Engineer: The target is the HTH cro/C1-type domain-containing protein from Mucilaginibacter pedocola.
Target sequence: MIAAAIRQRRLKVNYSQEYVARQLGISQNAYSKFETGRCNITLMQALHLCEILDISLGELLRPVLKIA
Starting binder: SVEDSVDRAAAAVKGMVTDAAAAGEVVDDAFADRKAIEVRRTIRNTGRKHGLTPESVRILIGLHVDYLRSLVEQERRRAAQ

Predicted complex (target, then binder):
């Protein structure tokens, strides 16, 4: 859910997983788990990722939120 | 917009911790418990305002409360140095 939103934004800005992982200070393999949903990202990490991907938290999460 | 409300909520959580630290308040687990009540209320109000599903509200609450507790832990470690 959040994983797909992260992947879509990274692809839109044309960054590799390795580049983003390096900016976060983690391995590419660890980062890949965020994008596949195998590991849950914390909001602290998501905010750092938002800085790297040049997007606000609200915009990143919007696709995850459903209206009743 | 819901995006703006989400951004403001995250900023508010950070402000709770940074304002308390600047004022010399003790930022510990009891502080986190008290502020978590406010965070849940804010997110539930956001959900009502924008018509979010209960699942979406639950996701936001979880993210923001976890953020609060992470910030509290970070401040505790900083203050203990």
């Amino acid at each position: 859910m959040i994983a797909a939103a992260i992947r879509q934004r990274r692809l839109k800005v044309n960054y590799s997983q390795e580049y983003v992982a390096r900016q976060l200070g983690i391995s590419q393999n660890a980062y890949s788990k965020f994008e596949t949903g195998r590991c849950n990202i914390t909001l602290m990490q998501a905010l750092h990722l938002c800085e790297i991907l040049d997007i606000s938290l609200g915009e990143l999460l919007r696709p995850v939120l459903k209206i009743a | 917009s819901v995006e703006d409300s989400v951004d403001r909520a995250a900023a508010a959580v950070k402000g709770m911790v940074t304002d308390a630290a600047a004022a010399g308040e003790v930022v510990d687990d009891a502080f986190a418990d008290r502020k978590a009540i406010e965070v849940r209320r804010t997110i539930r109000n956001t959900g009502r305002k924008h018509g979010l599903t209960p699942e979406s509200v639950r996701i936001l609450i979880g993210l923001h409360v976890d953020y609060l507790r992470s910030l509290v832990e970070q401040e505790r470690r900083r203050a203990a140095q």
Everything discussed here, structures and binding effects alike, is computed, and nothing has been measured. The starting binder is the current lead. The first round makes E3Q, in the binder's helix 1. What happens?

Analyst: E3Q is predicted to bind more weakly, so the current lead stays as it was. E3 packs on the target's G58, E59 and R62 and forms a salt bridge with R62. Q3 still packs on all of them, but the salt bridge is gone, and the neighboring V2 no longer packs on R62. Glutamine is close to glutamate in size but has no charge, so the lost charge pairing is the likely reason.

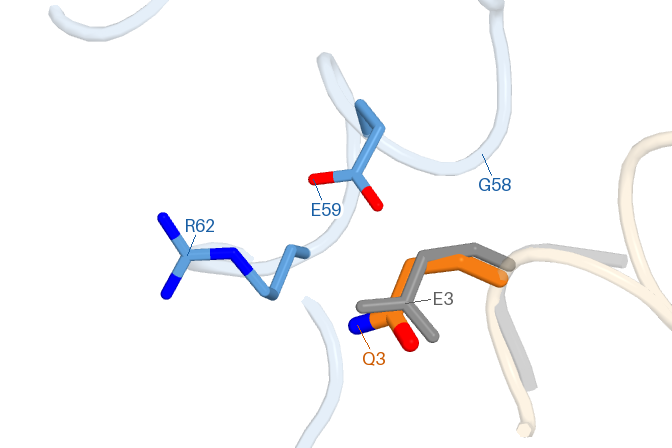
Close-up of E3Q, with the old side chain in gray, the new one in orange and the target's G58, E59 and R62 in blue. These views use one predicted model apiece and draw its polar contacts as dashes; the text follows the consensus of the predictions, so the two can differ.

Engineer: Next is V6W, one helical turn further along helix 1. Does it help?

Analyst: No, it is predicted to be harmful, and the current lead is unchanged. V6 packs on the target's L57 and G58. W6 leaves both and packs on the target's L65 instead. Around it, V2 and E3 stop packing on R62, E3 sits close to the like-charged E59, and D7 loses its hydrogen bond to the target's S56. Tryptophan is much larger than valine, and that bulk probably doesn't fit beside L57 and G58.

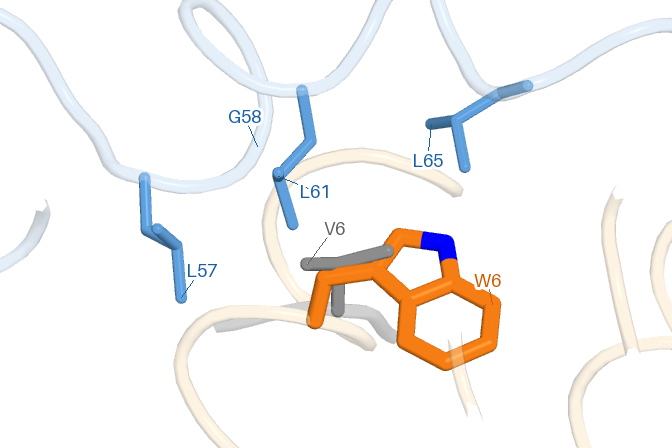
Close-up of V6W with the target's L57, G58, L61 and L65.

Engineer: The following round changes helix 3 twice, with L63M + S70I. How does the pair do?

Analyst: Together they are predicted to bind more weakly than the current lead, which is kept. L63 packs on the target's I2 and L61; M63 keeps L61 but exchanges I2 for L43. Position 70 packs on the target's M44 both as serine and as isoleucine. These contacts don't clearly explain the loss, and the round can't say which mutation causes it.

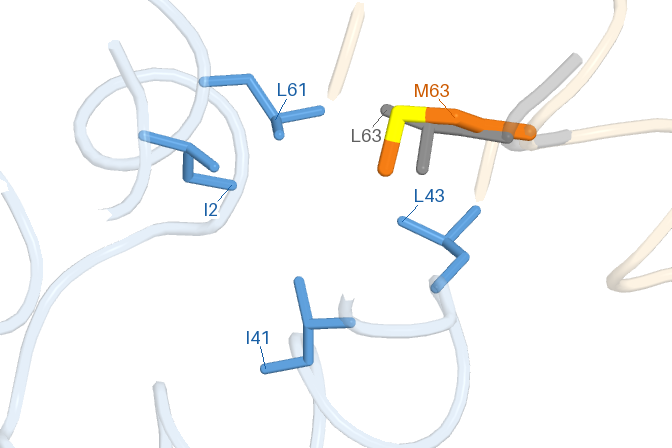
Close-up of L63M with the target's I2, I41, L43 and L61.

Engineer: Back in helix 1, what about D7E?

Analyst: D7E is predicted to be harmless, with binding about the same, and it isn't carried forward. The side chain of D7 hydrogen-bonds to the target's S56 and to the backbone of L57 and G58. E7 keeps the bonds to S56 and to the backbone of G58, and packs on L57 and G58. Glutamate is longer but has the same charge and can still accept hydrogen bonds, which may be why little changes.

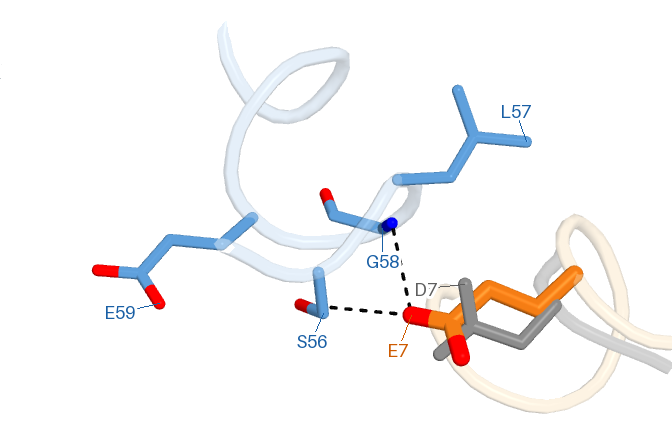
Close-up of D7E with the target's S56, L57, G58 and E59.

Engineer: Now I43V + S70E, in helices 2 and 3. Where does that leave the binder?

Analyst: The pair is predicted to bind more weakly, so neither mutation is kept. Position 43 has no steady contact with the target before or after. Position 70 packs on the target's M44 either way, now with a negative charge beside a nonpolar side chain. That mismatch may contribute, but the two mutations were never separated.

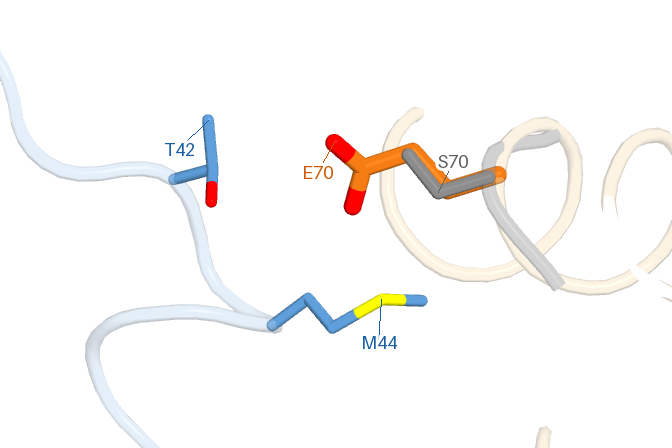
Close-up of S70E with the target's T42 and M44.

Engineer: The next round is S5D + T53I, one mutation in helix 1 and one in the loop before helix 3. What is the result?

Analyst: This pair is predicted to bind more tightly, and both mutations enter the current lead. Position 5 has no steady target contact as serine or aspartate. Position 53 keeps its backbone-to-backbone hydrogen bond with the target's K66 and its packing on K66 and A68, and I53 also packs on I67. Nearby, V2, V6 and L52 now all pack on the target's L65, while D7 loses its bond to the target's S56. Isoleucine is larger and less polar than threonine, which probably suits this nonpolar stretch, though S5D could also play a part.

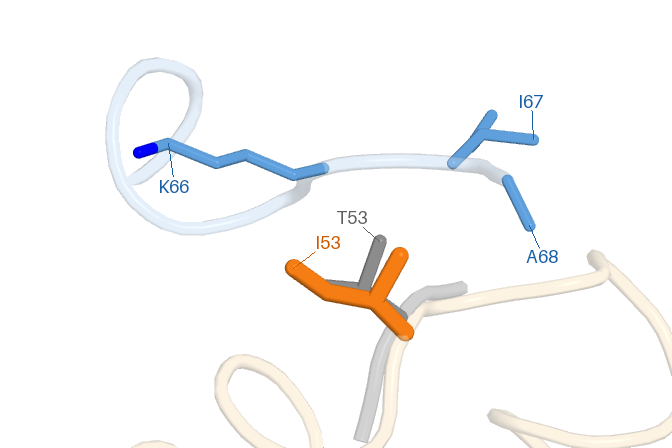
Close-up of T53I with the target's K66, I67 and A68.

Engineer: With D5 and I53 in place, what does A30D in helix 2 do?

Analyst: It is predicted to be harmless, making no real difference, and the current lead keeps A30. Neither alanine nor aspartate touches the target here. With no contact to gain or lose, a neutral result is unsurprising.

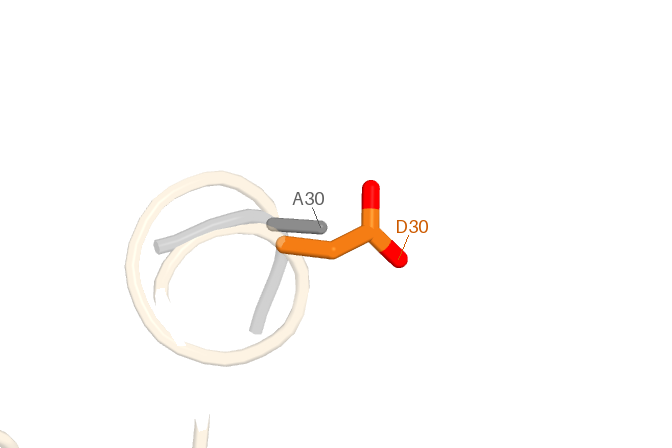
Close-up of A30D, where no target residue is close enough to be drawn.

Engineer: And D66Y, in helix 3?

Analyst: D66Y is predicted to bind far more weakly, and D66 stays. The aspartate makes only slight contact with the target's T42, whereas Y66 packs on L43. On paper that is a gain, so the contacts don't explain the size of the loss.

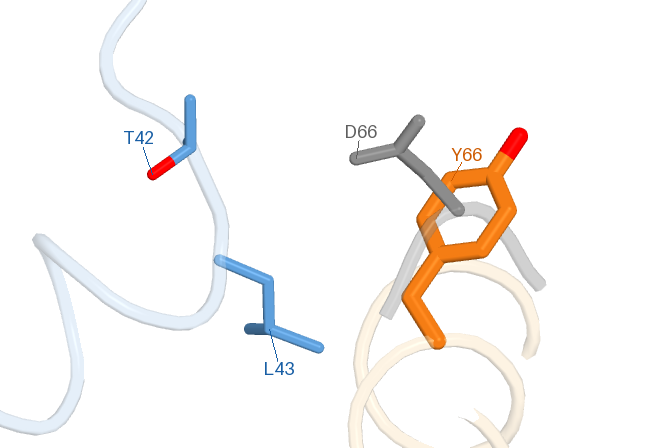
Close-up of D66Y with the target's T42 and L43.

Engineer: Right beside it, Y67L replaces an aromatic residue. Is that tolerated?

Analyst: Not according to the predictions: Y67L is expected to bind more weakly, and the current lead stands. Both Y67 and L67 pack on the target's L43, M44 and L47. Since the partners are the same, the difference probably lies in what leucine lacks, namely tyrosine's size and aromatic ring.

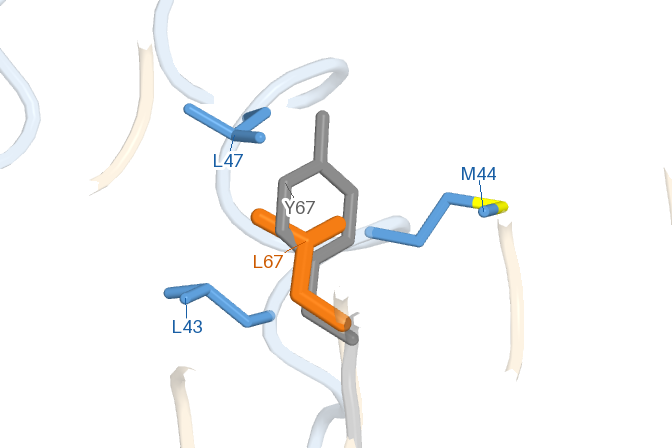
Close-up of Y67L with the target's L43, M44 and L47.

Engineer: The next round, R34E + I53T, returns position 53 to threonine and also changes helix 2. What then?

Analyst: The pair is predicted to be strongly harmful, and the current lead keeps R34 and I53. Position 34 has no steady target contact in either form. T53 keeps the backbone hydrogen bond with the target's K66 but no longer packs on I67, and V2, V6 and L52 all lose their packing on L65. Reduced nonpolar contact is a plausible reason, but R34E's share is unknown.

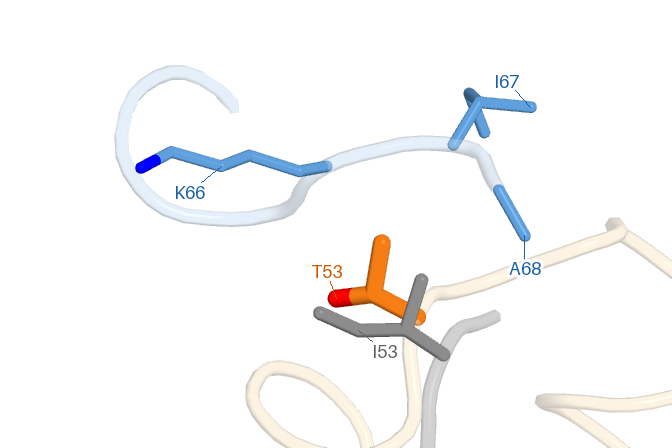
Close-up of I53T with the target's K66, I67 and A68.

Engineer: What about A10I + L52D, in helix 1 and the loop?

Analyst: Binding is predicted to be far weaker, and both mutations are dropped. In the current lead, A10 lightly touches the target's L43, L47 and L57, and L52 packs on L65. For the variant, the model finds no placement reliable enough to read contacts from. Aspartate's charge is a poor match for the leucine that L52 meets, which may be part of the problem, but A10I can't be ruled out as a cause.

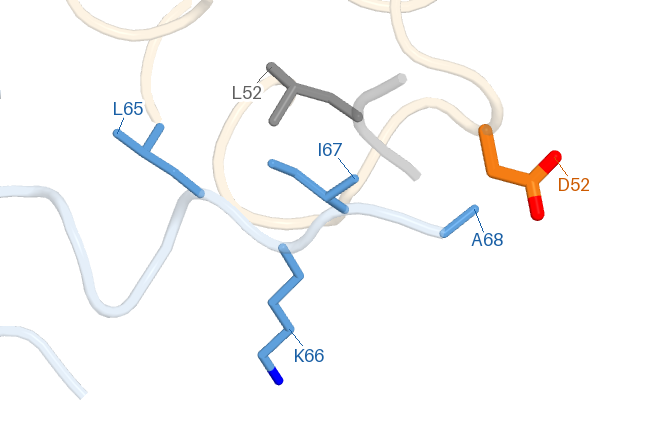
Close-up of L52D, with the variant laid onto the earlier design's pose, and the target's L65, K66, I67 and A68.

Engineer: Then S56A + L71Q, both in helix 3. How do they fare?

Analyst: Together they are predicted to bind far more weakly, so S56 and L71 remain. The side chain of the binder's S56 hydrogen-bonds to the backbone of the target's V64 and K66; A56 packs on L65 instead. L71 packs on the target's M44, and Q71 has no steady contact. V2 and V6 also lose L65, and L63 loses L61. Alanine's side chain can't hydrogen-bond, a likely cost, but L71Q removes a contact too, so the blame can't be divided.

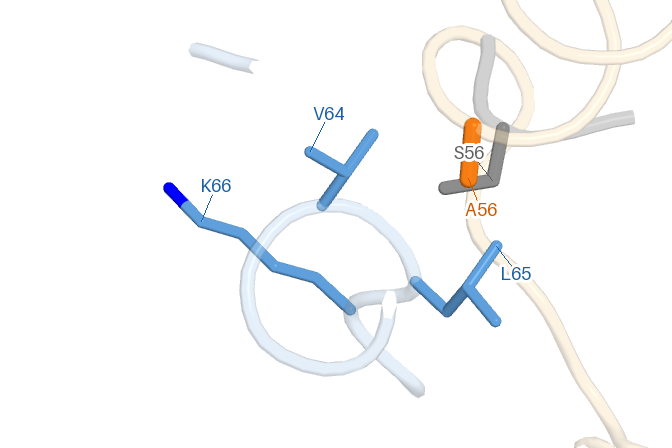
Close-up of S56A with the target's V64, L65 and K66.

Engineer: Position 3 comes up again, with E3L. Does a nonpolar side chain work there?

Analyst: E3L is predicted to bind more weakly, and E3 is kept. In the current lead, E3 packs on the target's G58 and holds the salt bridge with R62. L3 packs on G58, E59 and R62, so it touches more of the surface yet does worse. Leucine can't pair with arginine's charge, and the extra packing apparently doesn't make up for that.

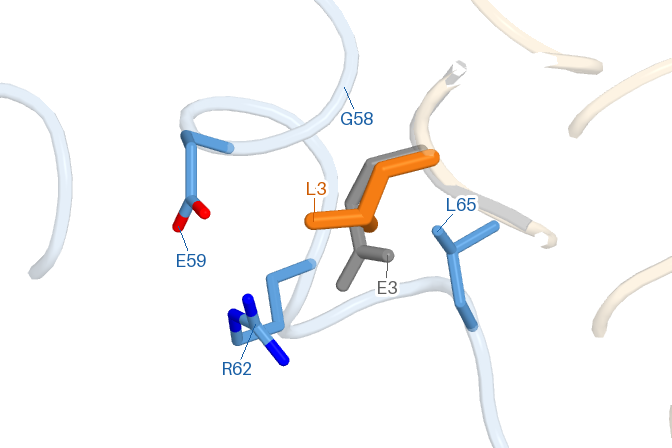
Close-up of E3L with the target's G58, E59, R62 and L65.

Engineer: And E3P, at the same place?

Analyst: This too is predicted to be harmful, leaving the current lead in place. P3 packs on the target's G58, E59 and R62 but has no salt bridge. V2, V6 and L52 lose their packing on L65, although the binder's S56 now packs there and D7 bonds to the target's S56. Proline is uncharged, so the missing pairing with R62 is again a likely factor.

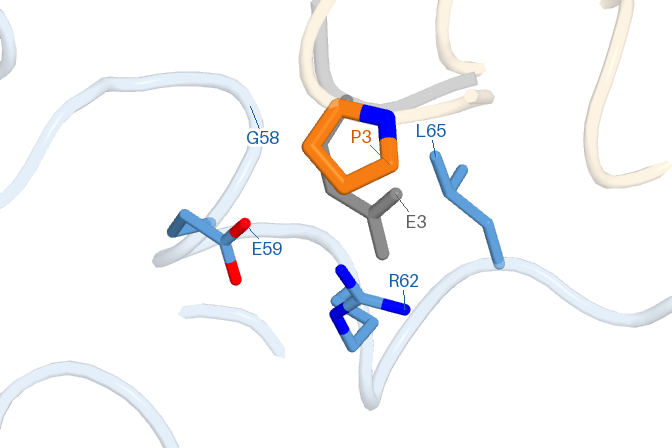
Close-up of E3P with the target's G58, E59, R62 and L65.

Engineer: The next round joins L52R + L63S, in the loop and helix 3. What do the predictions say?

Analyst: They point to far weaker binding, and neither mutation is kept. L52 packs on the target's L65 and L63 on L61. R52 has no steady contact, and S63 only grazes T42 and L43. The whole pose shifts: G51 loses its backbone hydrogen bond with A68, and I53 loses both its backbone bond and its packing on K66. Swapping two nonpolar side chains for polar ones probably weakens the hold, though their shares are unknown.

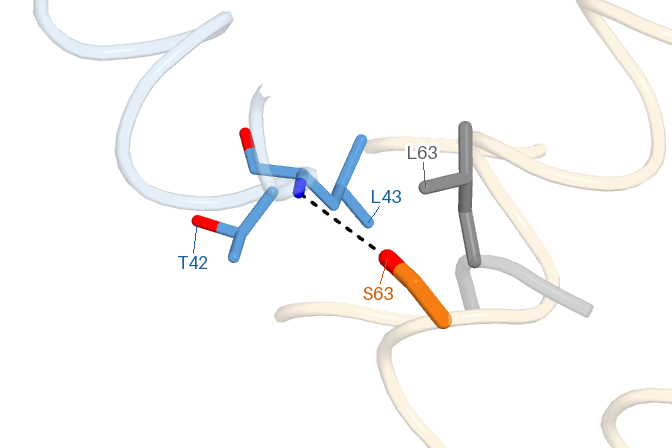
Close-up of L63S, with the old binder laid onto the new pose, and the target's T42 and L43.

Engineer: Now a single mutation in helix 3, H64F. What is its effect?

Analyst: H64F is predicted to be helpful, binding more tightly, and it joins the current lead. Both H64 and F64 pack on the target's L43, and L60 now also packs on V64. Phenylalanine is nonpolar and somewhat larger than histidine, so it is probably the better partner for a leucine.

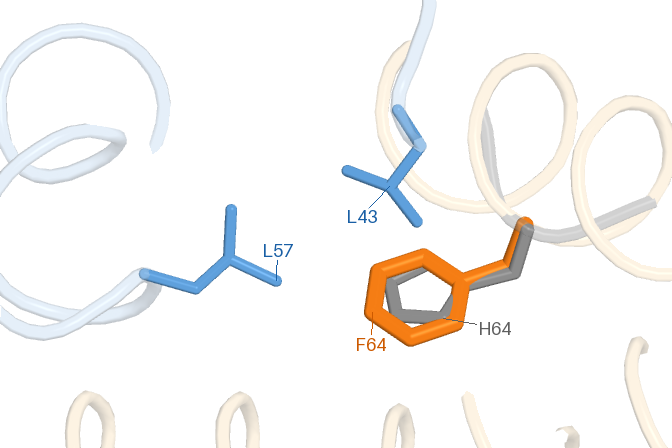
Close-up of H64F with the target's L43 and L57.

Engineer: What if position 64 goes back to histidine alongside a second change, as F64H + S70E?

Analyst: That pair is predicted to bind more weakly, so F64 and S70 stay. H64 still packs on the target's L43, but L60 loses V64 and E3 no longer packs on R62. E70 packs on M44, which S70 only brushes. The loss of a nonpolar ring beside L43 fits the previous round, but S70E may contribute as well.

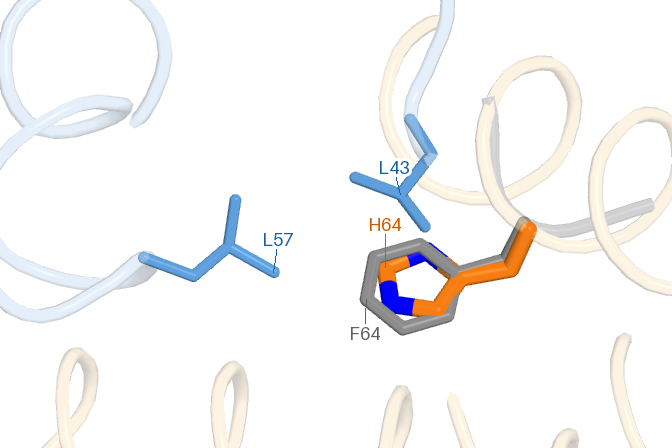
Close-up of F64H with the target's L43 and L57.

Engineer: Next, E3K + S56Y, in helices 1 and 3?

Analyst: The pair is predicted to be severely harmful, and the current lead is unchanged. K3 gives up the salt bridge with the target's R62 for one with E59, and now sits near R62 with the same charge. Y56 packs on M1, V64 and K66, but the serine's hydrogen bonds to the backbone of V64 and K66 are gone. Elsewhere, I59 loses V64 and L63 loses L61. Repulsion between K3 and R62 is one likely cost, but S56Y's part can't be separated.

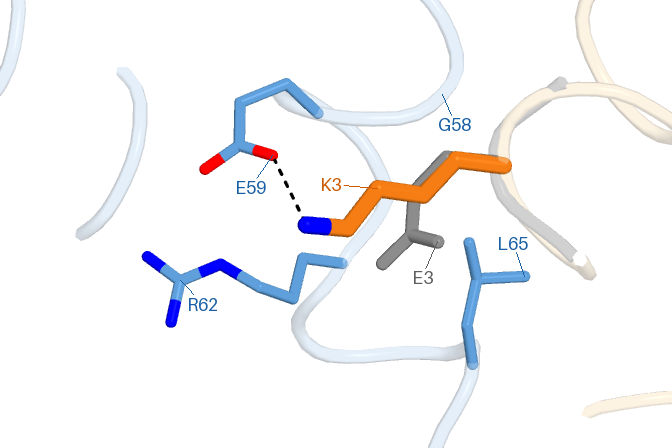
Close-up of E3K with the target's G58, E59, R62 and L65.

Engineer: And E3H?

Analyst: E3H is predicted to bind more weakly, and E3 remains. H3 packs on the target's G58 and E59 but loses both the packing on R62 and the salt bridge with it. I53 gains contact with I67, which evidently doesn't compensate. Histidine can't offer the negative charge that R62 pairs with, the probable reason here.

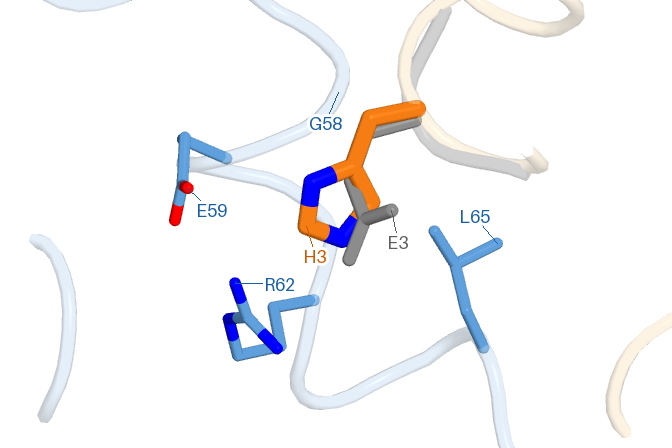
Close-up of E3H with the target's G58, E59, R62 and L65.

Engineer: Which design is the best overall?

Analyst: It is the current lead after H64F, which is the starting binder with S5D, T53I and H64F. It is predicted to bind far more tightly than the start.
Final binder: SVEDDVDRAAAAVKGMVTDAAAAGEVVDDAFADRKAIEVRRTIRNTGRKHGLIPESVRILIGLFVDYLRSLVEQERRRAAQ

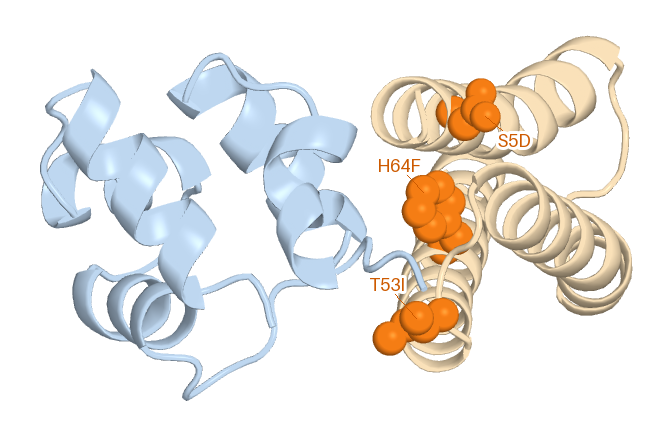
The whole final complex, with the target in pale blue, the binder in pale orange and the side chains that differ from the start as orange spheres.

Engineer: So what does this target want from a binder?

Analyst: The predictions favor a negative charge at position 3, facing the target's R62. This is the best-supported lesson: glutamine, leucine, proline and histidine each do worse there alone, even when they pack on as much of the target. Lysine also loses, though only alongside S56Y. At position 7, an acid that bonds to the backbone near G58 is favored, and aspartate and glutamate serve about equally. Position 6 favors a modest nonpolar side chain such as valine over bulky tryptophan.

Around the target's L65 to A68, the predictions favor nonpolar side chains at 52 and 53. Isoleucine at 53 is in the winning pair and its removal is in a losing one, but each time another mutation came along. Charged replacements for L52 appear only in strongly losing pairs. The small, hydrogen-bonding serine at 56 also looks worth keeping, with the same caution.

Along helix 3, aromatic side chains are favored beside the target's L43: phenylalanine over histidine at 64, and tyrosine over leucine at 67. Leucines at 63 and 71 seem best left alone, as does serine at 70, though those changes were only tried in pairs. D66 should stay, even though its contacts don't show why.

The things to avoid, then, are losing the charge opposite R62, putting polar or charged groups against the target's nonpolar patches, and counting a new contact as a gain in itself. E3L and D66Y both add contacts and are still predicted to bind more weakly.